Interviewer: The target is a thiol peroxidase from Bacillales, an enzyme of the family that uses cysteine chemistry to break down peroxides. The binder is a nanobody, and residues in both chains are numbered straight along the sequence, not by an antibody scheme. The sequences come first.

Target sequence: MASVTFKENPVTLVGNEVKVGDSAPDFTVLTNDLQEVKLSDFNGVRIISVVPSVDTGVCAVQTKRFNDEVANLDNVSVLTISVDLPFAQARWANEKGLEQARIFSDHRDLSFGEAYGVVIQELRLLSRSVFVVDSDNKIVHVEYVSEVTNHPDYEKALEAAKQAK

Starting nanobody: QVQLQESGGGLVQAGGSLRLSCAASGTLDGVYREGWYRQAPGKERELVAGIFYDGSTNYADSVKGRFTISRDNAKNTVYLQMNSLKPEDTAVYYCAVWLRTEDEDAFFDVYWGQGTQVTVSS

Computed backbone of the complex, before any changes:
């Protein structure tokens, strides 16, 4: 099980940890308009960018960095997931100039959080993490960020996404 | 700004019971969650039980049905009732408080007590 801290304090992740080489578990999350989408609804390479809440400054940087970097890549999607309500995510995206980012809510069922082992039991938030899934639905990159308040390794995730296909 | 003091640890035979207390003092505005953790020799500190601001609780699988967390808001005290104790429950028990903060990059500060030893003899 990945060892994760929050401001250097241990936290408890619940759910099913995934590893490189696994078939990516499917999940159901909500769009800003309350429509259900699944990981399997997306084709090609998918970067799953997980943030504890859209209200953190790291979240805006993380979301912008992945979306900007893949804008010129063929067949690569970025899915940003948090447990914020869809309405809060929509308002945040508008305020941050990120209206074109695909941001989804796991608030209703924690379907994503449990399938990927990223629920922080103490906070009822998702742990910061990044996953890359190739077009054959195989996980090719996994990062459970070891300190939740730190940035993920953007370069490693982006390199994995570029090399997957 | 928050001070936590655990009490109630000690030596007990397997099958016995203990009640731990965690008295909190200081500025307690915005408490989100209180909890008990434990650390056995050579192991990492692990969650035992938590209680959220709304009174909802959760427990580690290893203690469900045996341990009960509760809170007395008038006394700013959190309790852990430990029943049917096993030698595997031997550890230092720590209370922790998750307090809301204004830090925009992190929503919480965490405060810890000094710990209280629980030893369960077989």
């Amino acid at each position: 099980m990945a060892s994760v801290t929050f401001k250097e304090n241990p936290v408890t992740l619940v759910g099913n940890e995934v590893k490189v080489g696994d078939s990516a578990p499917d999940f159901t999350v909500l769009t800003n308009d309350l429509q259900e989408v699944k990981l399997s609804d997306f084709n090609g390479v998918r970067i799953i960018s997980v943030v504890p809440s859209v209200d953190t400054g790291v979240c805006a940087v993380q979301t912008k960095r992945f979306n900007d970097e893949v804008a010129n890549l063929d067949n690569v999607s970025v899915l940003t997931i948090s447990v914020d309500l869809p309405f809060a995510q929509a308002r945040w995206a508008n305020e941050k100039g990120l209206e074109q980012a695909r941001i989804f809510s796991d608030h209703r069922d924690l379907s994503f959080g449990e399938a990927y082992g990223v629920v922080i039991q103490e906070l009822r938030l998702l742990s910061r993490s990044v996953f890359v899934v190739d077009s054959d639905n195989k996980i090719v990159h996994v990062e459970y960020v070891s300190e939740v308040t730190n940035h993920p390794d953007y370069e490693k995730a982006l390199e994995a996404a570029k090399q997957a296909k | 700004q928050v001070q936590l003091q655990e009490s109630g640890g000690g030596l007990v035979q397997a099958g016995g019971s203990l009640r731990l207390s965690c008295a909190a003092s200081g500025t307690l505005d915005g408490v989100y969650r209180e909890g008990w953790y434990r650390q056995a020799p050579g192991k990492e500190r692990e969650l035992v039980a938590g209680i959220f601001y709304d009174g909802s609780t959760n427990y580690a699988d290893s203690v469900k049905g045996r341990f009960t967390i509760s809170r007395d808001n008038a006394k700013n005290t959190v309790y852990l009732q430990m029943n049917s104790l096993k030698p595997e429950d031997t550890a230092v028990y720590y209370c922790a408080v998750w307090l809301r903060t204004e830090d925009e990059d992190a929503f919480f500060d965490v405060y810890w007590g000094q710990g209280t030893q629980v030893t369960v003899s077989s």

Interviewer: What does the site look like?

Designer: It is mostly loops. One stretch runs from F6 to T12 on the target, a second from S53 to G57, and a third from Q121 to L125. The surface is mixed: F6, V11, L123 and L125 are greasy, K7 and R124 are positive, D55 and E122 are negative, and N9 and Q121 are polar. In the starting design, the binder's W98 and F108 cover F6 and L123, F107 sits against S53, D55 and T56, D109 pairs with K7, and Y32 in CDR1 bonds to the backbone of L123. The structures are computed, not measured, and so is every verdict on binding, which rests on how a structure prediction model rates the interface. The starting design is the first incumbent, and each mutant is compared with the incumbent of the moment.

Interviewer: The first mutant carries D103T + F107V, both in CDR3. How does it fare?

Designer: It is expected to be a weaker binder, so the incumbent stays. F107 packs on S53, D55 and T56, while V107 only grazes F6. D103 has a slight contact with K7, and T103 has none that lasts. Y37 also loses its packing on E122. A likely reason is that valine is too small to replace the phenylalanine's contacts, though the two edits aren't separated.

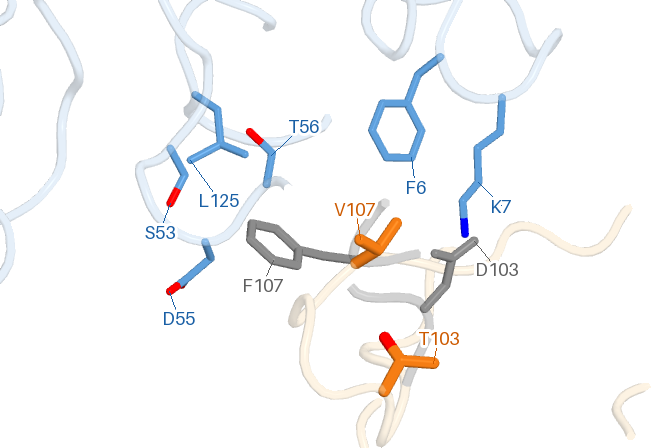
Close-up of F107V and D103T, with the old side chains gray, the new ones orange and the target's F6, K7, S53, D55, T56 and L125 blue. Dashes in these pictures mark polar contacts in a single prediction; the discussion ignores those that don't recur across predictions.

Interviewer: Next is Y59N + W98K, one edit in CDR2 and one in CDR3.

Designer: Predicted affinity decreases sharply, and the incumbent is kept. W98 packs on F6, V11, E122 and L123, whereas Y59 merely brushes Q121. The model finds no dependable placement for this mutant, so its new contacts can't be read. Putting a charged lysine among greasy residues in place of a broad aromatic is the probable problem, but Y59N is there too.

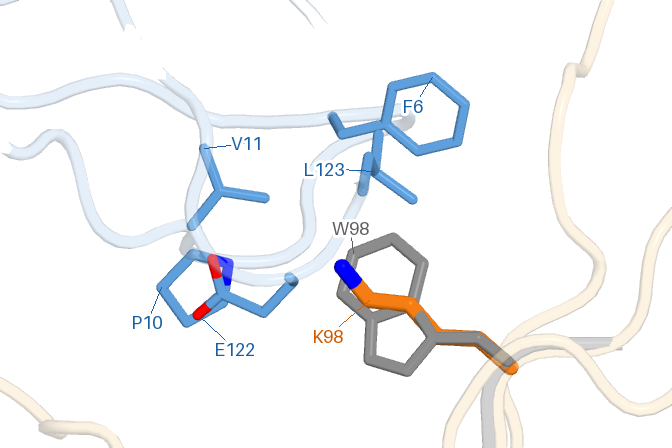
Close-up of W98K, laid onto the earlier design's pose, near the target's F6, P10, V11, E122 and L123.

Interviewer: What about F108Y + D109Q, neighbors in CDR3?

Designer: This mutant is expected to be a weaker binder, and the incumbent holds. F108 packs on F6 and L123, and its backbone bonds to K7; Y108 keeps only the packing on L123. D109 forms a salt bridge with K7, and Q109 just touches that lysine. Glutamine has no charge to offer K7, which plausibly accounts for part of the loss.

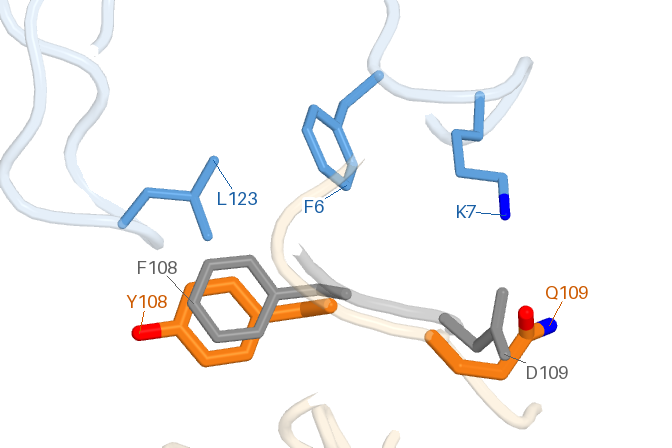
Close-up of F108Y and D109Q beside the target's F6, K7 and L123.

Interviewer: Then D54W in CDR2, together with D105E in CDR3?

Designer: There is no real change in predicted affinity, and the incumbent remains. D54 gives up its salt bridge with R124, and W54 finds no steady partner. S56 loses its bond to R124 as well, and F52 shifts its packing from R124 to L123. Meanwhile D105, which has only light contacts, becomes an E105 that packs on G57. Perhaps the gains offset the losses; the contacts alone can't settle it.

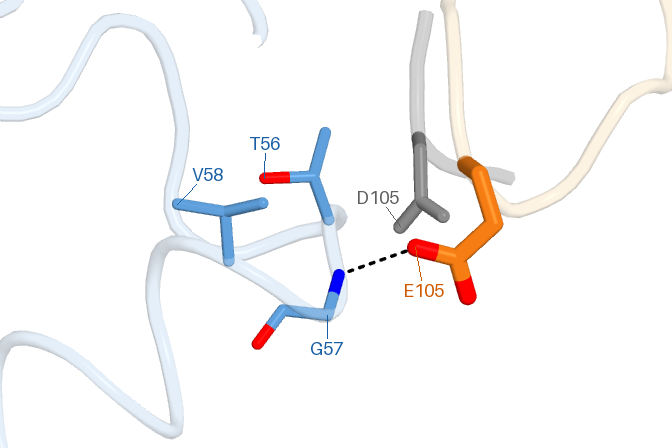
Close-up of D105E near the target's T56, G57 and V58.

Interviewer: The next mutant pairs Y32T in CDR1 with A106G in CDR3.

Designer: It comes out level with the incumbent, which is retained. Y32 bonds to the backbone of L123 and packs on that leucine, and T32 does neither. A106 packs on F6 and K7, while G106 only skims K7. F108 picks up packing on K7, which may compensate a little. On paper the losses look larger than the verdict, and the contacts don't explain why.

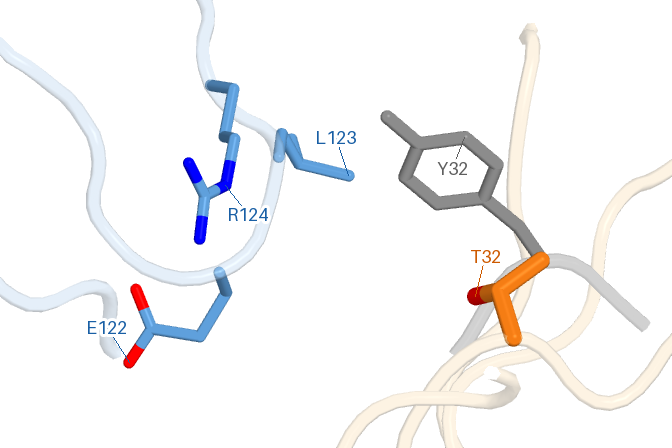
Close-up of Y32T by the target's E122, L123 and R124.

Interviewer: And Y32F + V110R, again CDR1 with CDR3?

Designer: This one is expected to be a far weaker binder, so the incumbent is unchanged. Y32 starts with its bond and packing at L123, and V110 packs on N9. No trustworthy pose emerges for the mutant, so what F32 and R110 touch is unknown. Since Y32T, which loses more at that position, comes with no drop, the bulky charged arginine is the likelier culprit. That remains an inference, because neither edit is tested alone.

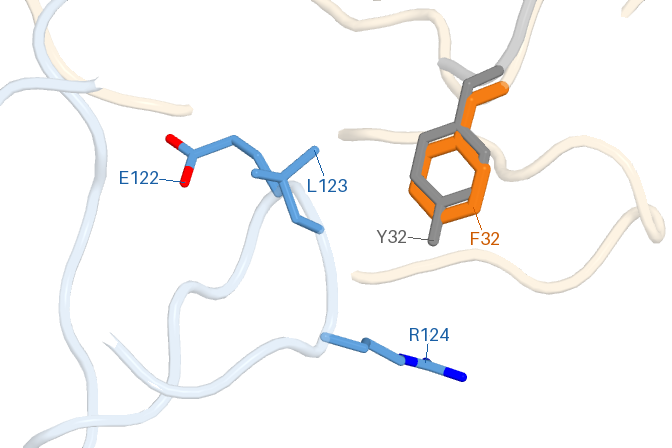
Close-up of Y32F around the target's E122, L123 and R124.

Interviewer: Now two CDR3 edits, E104Y + A106H.

Designer: Predicted affinity decreases, and the incumbent stays in place. E104 has only glancing contacts with D55, T56 and G57, and Y104 keeps just those with D55 and T56. A106 packs on F6 and K7, while H106 packs on K7 alone. The lost contact with F6 may matter, but these are modest shifts and they don't fully explain the result.

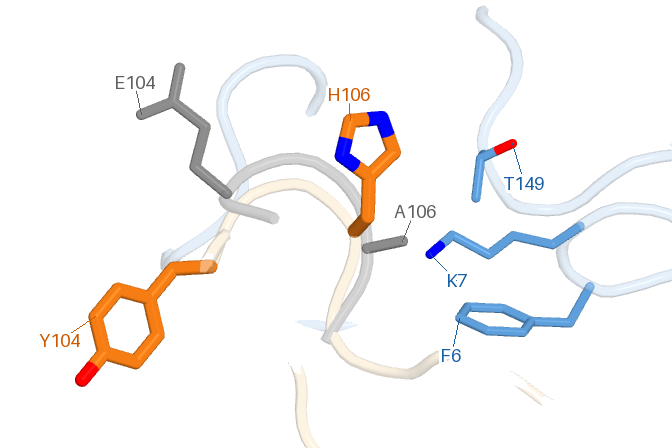
Close-up of A106H and E104Y with the target's F6, K7 and T149.

Interviewer: How about F52M in CDR2 with F107W in CDR3?

Designer: The mutant is predicted to bind about as well as the incumbent, which is kept. W107 holds the packing on S53, D55 and T56 and adds L125. M52 retains only a faint touch on E122, where F52 packs on both E122 and R124, and S56 loses its bond to R124. Position 107 seems to accept another large aromatic, whose gain could be balancing the loss in CDR2.

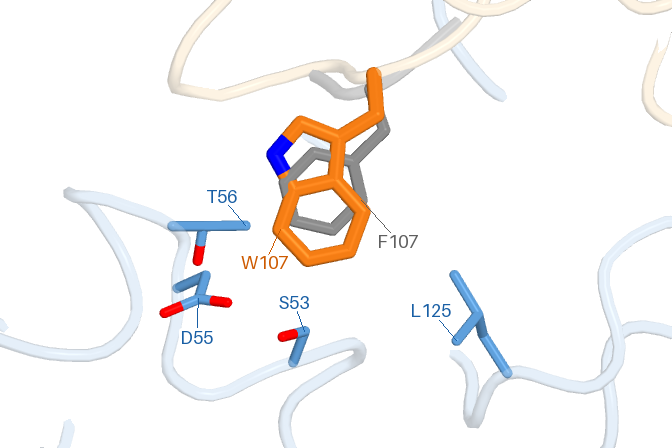
Close-up of F107W against the target's S53, D55, T56 and L125.

Interviewer: Next come Y32W + R33A, side by side in CDR1.

Designer: Predicted affinity increases, and this mutant becomes the new incumbent. W32 keeps both the bond to the backbone of L123 and the packing on it. R33 packs on E122, and A33 hardly reaches it, but L47 now packs on E122, F52 on L123 and F107 on F6. W98 lets go of E122. The smaller alanine may allow this resettling, though the credit can't be divided between the two edits.

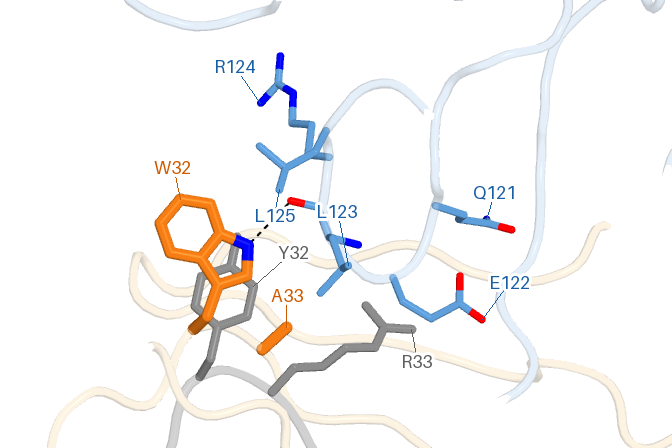
Close-up of Y32W and R33A near the target's Q121, E122, L123, R124 and L125.

Interviewer: On that incumbent, what do W98M + F108V do in CDR3?

Designer: They are expected to make a far weaker binder, so the incumbent stands. W98 packs on F6, V11 and L123; M98 keeps L123 and gains E122 but loses the other two. F108 packs on F6, L123 and L125, and V108 holds only F6. F107 also loses F6, S53 and T56. A new salt bridge from D103 to K7 and packing of W112 on N9 don't rescue it. Replacing two aromatics with smaller side chains probably costs too much greasy surface.

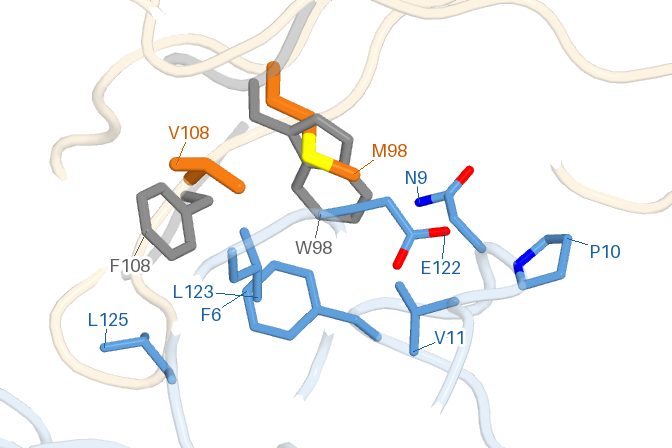
Close-up of W98M and F108V among the target's F6, N9, P10, V11, E122, L123 and L125.

Interviewer: And R100K + F108H, also in CDR3?

Designer: Predicted affinity falls by a large margin, and the incumbent carries on. K100 preserves the salt bridge that R100 makes with D55. H108 still packs on F6 and L123, and its backbone bonds to K7, but L125 is lost. Histidine is more polar than phenylalanine, which suits a greasy patch less well. Even so, the surviving contacts don't account for so big a drop.

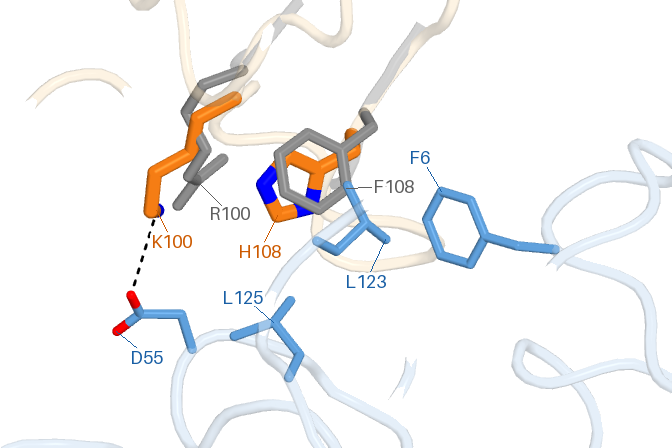
Close-up of F108H and R100K beside the target's F6, D55, L123 and L125.

Interviewer: What of W98I + D109Y?

Designer: Here too the mutant is expected to be a much weaker binder, and the incumbent is retained. I98 packs on E122 and L123 but gives up the F6 and V11 contacts of W98. D109 has its salt bridge with K7, and Y109 has no steady contact at all. Losing both aromatic bulk and a negative charge facing a lysine fits the result, without saying which matters more.

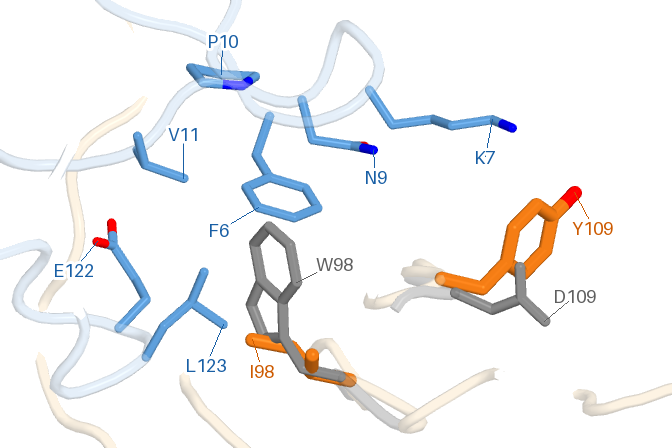
Close-up of W98I and D109Y by the target's F6, K7, N9, P10, V11, E122 and L123.

Interviewer: The next pair is N58D in CDR2 and D105L in CDR3.

Designer: This is predicted to be a weaker binder, so the incumbent doesn't change. N58 bonds to Q121 and packs on it; D58 swaps that for a salt bridge with R124. D105 has a light touch on T149 that L105 lacks. W98 gains packing on E122 while F107 loses F6. The new charge pair evidently isn't enough to offset the rest, though the edits come together.

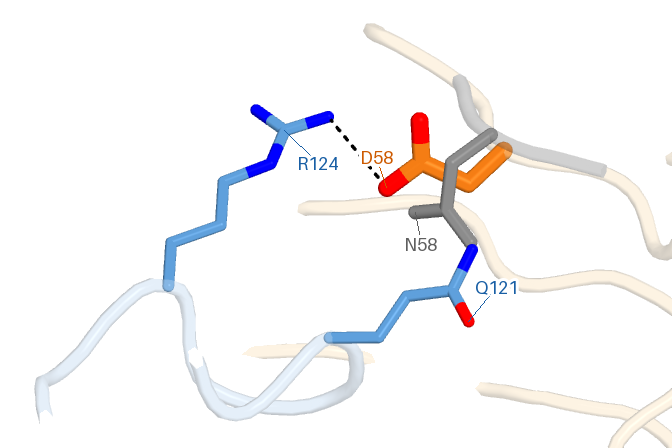
Close-up of N58D near the target's Q121 and R124.

Interviewer: Then G30N in CDR1 with A106E in CDR3?

Designer: Predicted affinity increases, and this mutant takes over as the incumbent. A106 packs on K7; E106 does the same and adds a salt bridge. Position 30 has no steady contact with the target before or after. The negative charge meeting the lysine is the natural explanation, although G30N isn't tested apart from it.

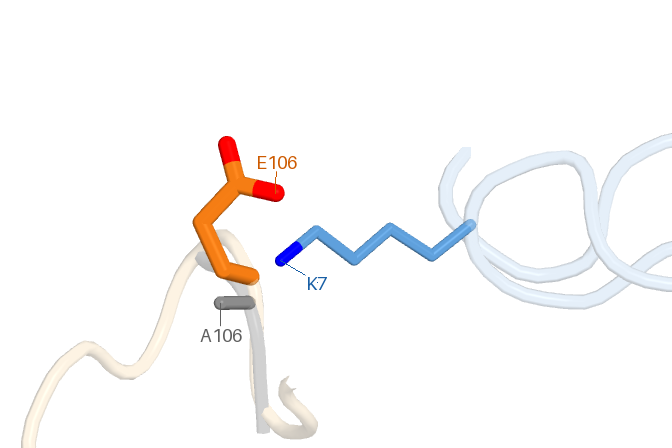
Close-up of A106E facing the target's K7.

Interviewer: Next, F52L in CDR2 and E102P in CDR3.

Designer: The mutant is expected to be a stronger binder than the incumbent and replaces it. L52 keeps the packing of F52 on L123 and R124 but drops E122. Residue 102 has no steady contact either way. Elsewhere, L47 gains packing on T12, and N58 bonds to the backbone of Q121. Leucine is greasy enough to suit L123, but the contacts don't show what E102P contributes.

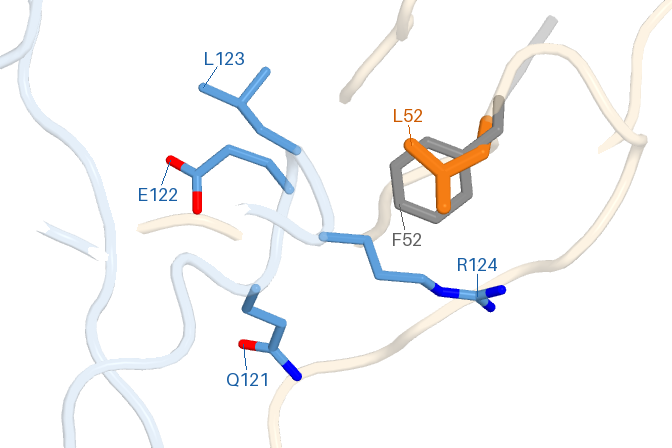
Close-up of F52L with the target's Q121, E122, L123 and R124.

Interviewer: What about E104D + F107E in CDR3?

Designer: Predicted affinity decreases, and the incumbent is kept. F107 packs on F6, S53, D55 and T56, while E107 holds only F6 and T56. The backbone-to-backbone bond between E104 and G57 disappears with D104. A negative glutamate near the target's D55 is a poor match in charge, which may be part of the cost.

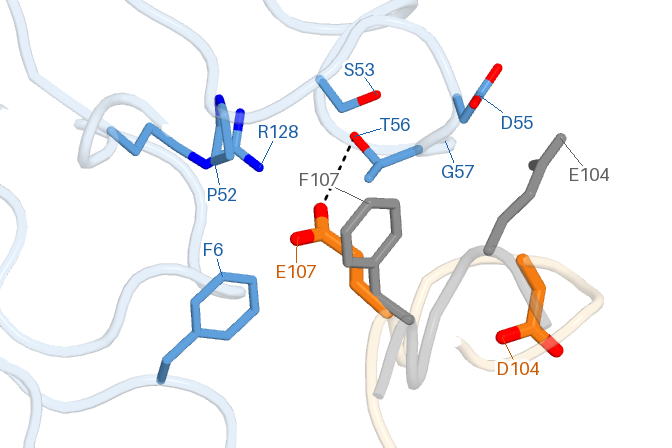
Close-up of F107E and E104D around the target's F6, P52, S53, D55, T56, G57 and R128.

Interviewer: And W32Y + E104P?

Designer: Its predicted affinity matches the incumbent's, so the incumbent stays. Y32 keeps the bond to the backbone of L123 and the packing there, losing only L125. P104 retains the backbone-to-backbone bond with G57. With the main contacts intact, a level result is unsurprising.

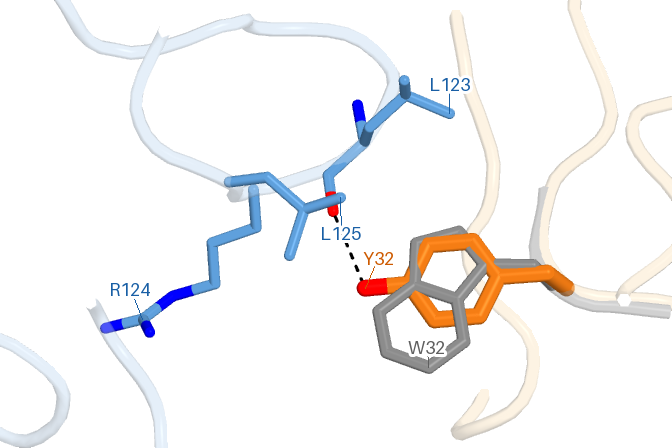
Close-up of W32Y beside the target's L123, R124 and L125.

Interviewer: Which design stands as the overall best?

Designer: It is the one carrying G30N + Y32W + R33A + F52L + E102P + A106E, and it is expected to be a far stronger binder than the starting nanobody.

Best design: QVQLQESGGGLVQAGGSLRLSCAASGTLDNVWAEGWYRQAPGKERELVAGILYDGSTNYADSVKGRFTISRDNAKNTVYLQMNSLKPEDTAVYYCAVWLRTPDEDEFFDVYWGQGTQVTVSS

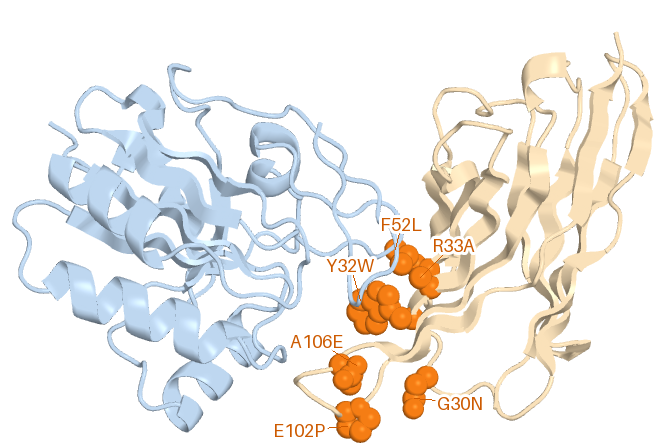
The whole final complex, with the target pale blue, the binder pale orange and the side chains that differ from the start shown as orange spheres.

Interviewer: So what does this target want from a binder?

Designer: The predictions favor large aromatics at the center of CDR3. W98 covers F6, V11 and L123, and lysine, methionine and isoleucine there all come with large predicted losses, though always beside another edit. F108 looks similar: tyrosine, valine and histidine all accompany declines. At 107, phenylalanine or tryptophan appears to suit the S53 to T56 loop, while valine and glutamate go with weaker predictions.

The lysine at K7 favors negative charge. D109 pairs with it, and both replacements tried there come with losses; E106 adds a second partner in a mutant that improves. Near D55, the positive R100 fits. A lysine keeps that salt bridge, but its mutant falls sharply for reasons the contacts leave open.

In CDR1, tryptophan or tyrosine at 32 reaches L123, yet threonine comes with no predicted loss, so the position looks forgiving. In CDR2, leucine at 52 works against L123 and R124, and N58 seems better left neutral to hold Q121. A salt bridge with R124 looks optional, since D54W gives one up at no net predicted cost.

What the predictions advise against is shrinking or charging the aromatic core, removing the negative charge at 109, and, more tentatively, placing arginine at 110 beside N9. Because the edits come in pairs, each of these lessons is a lead to test, not a settled rule.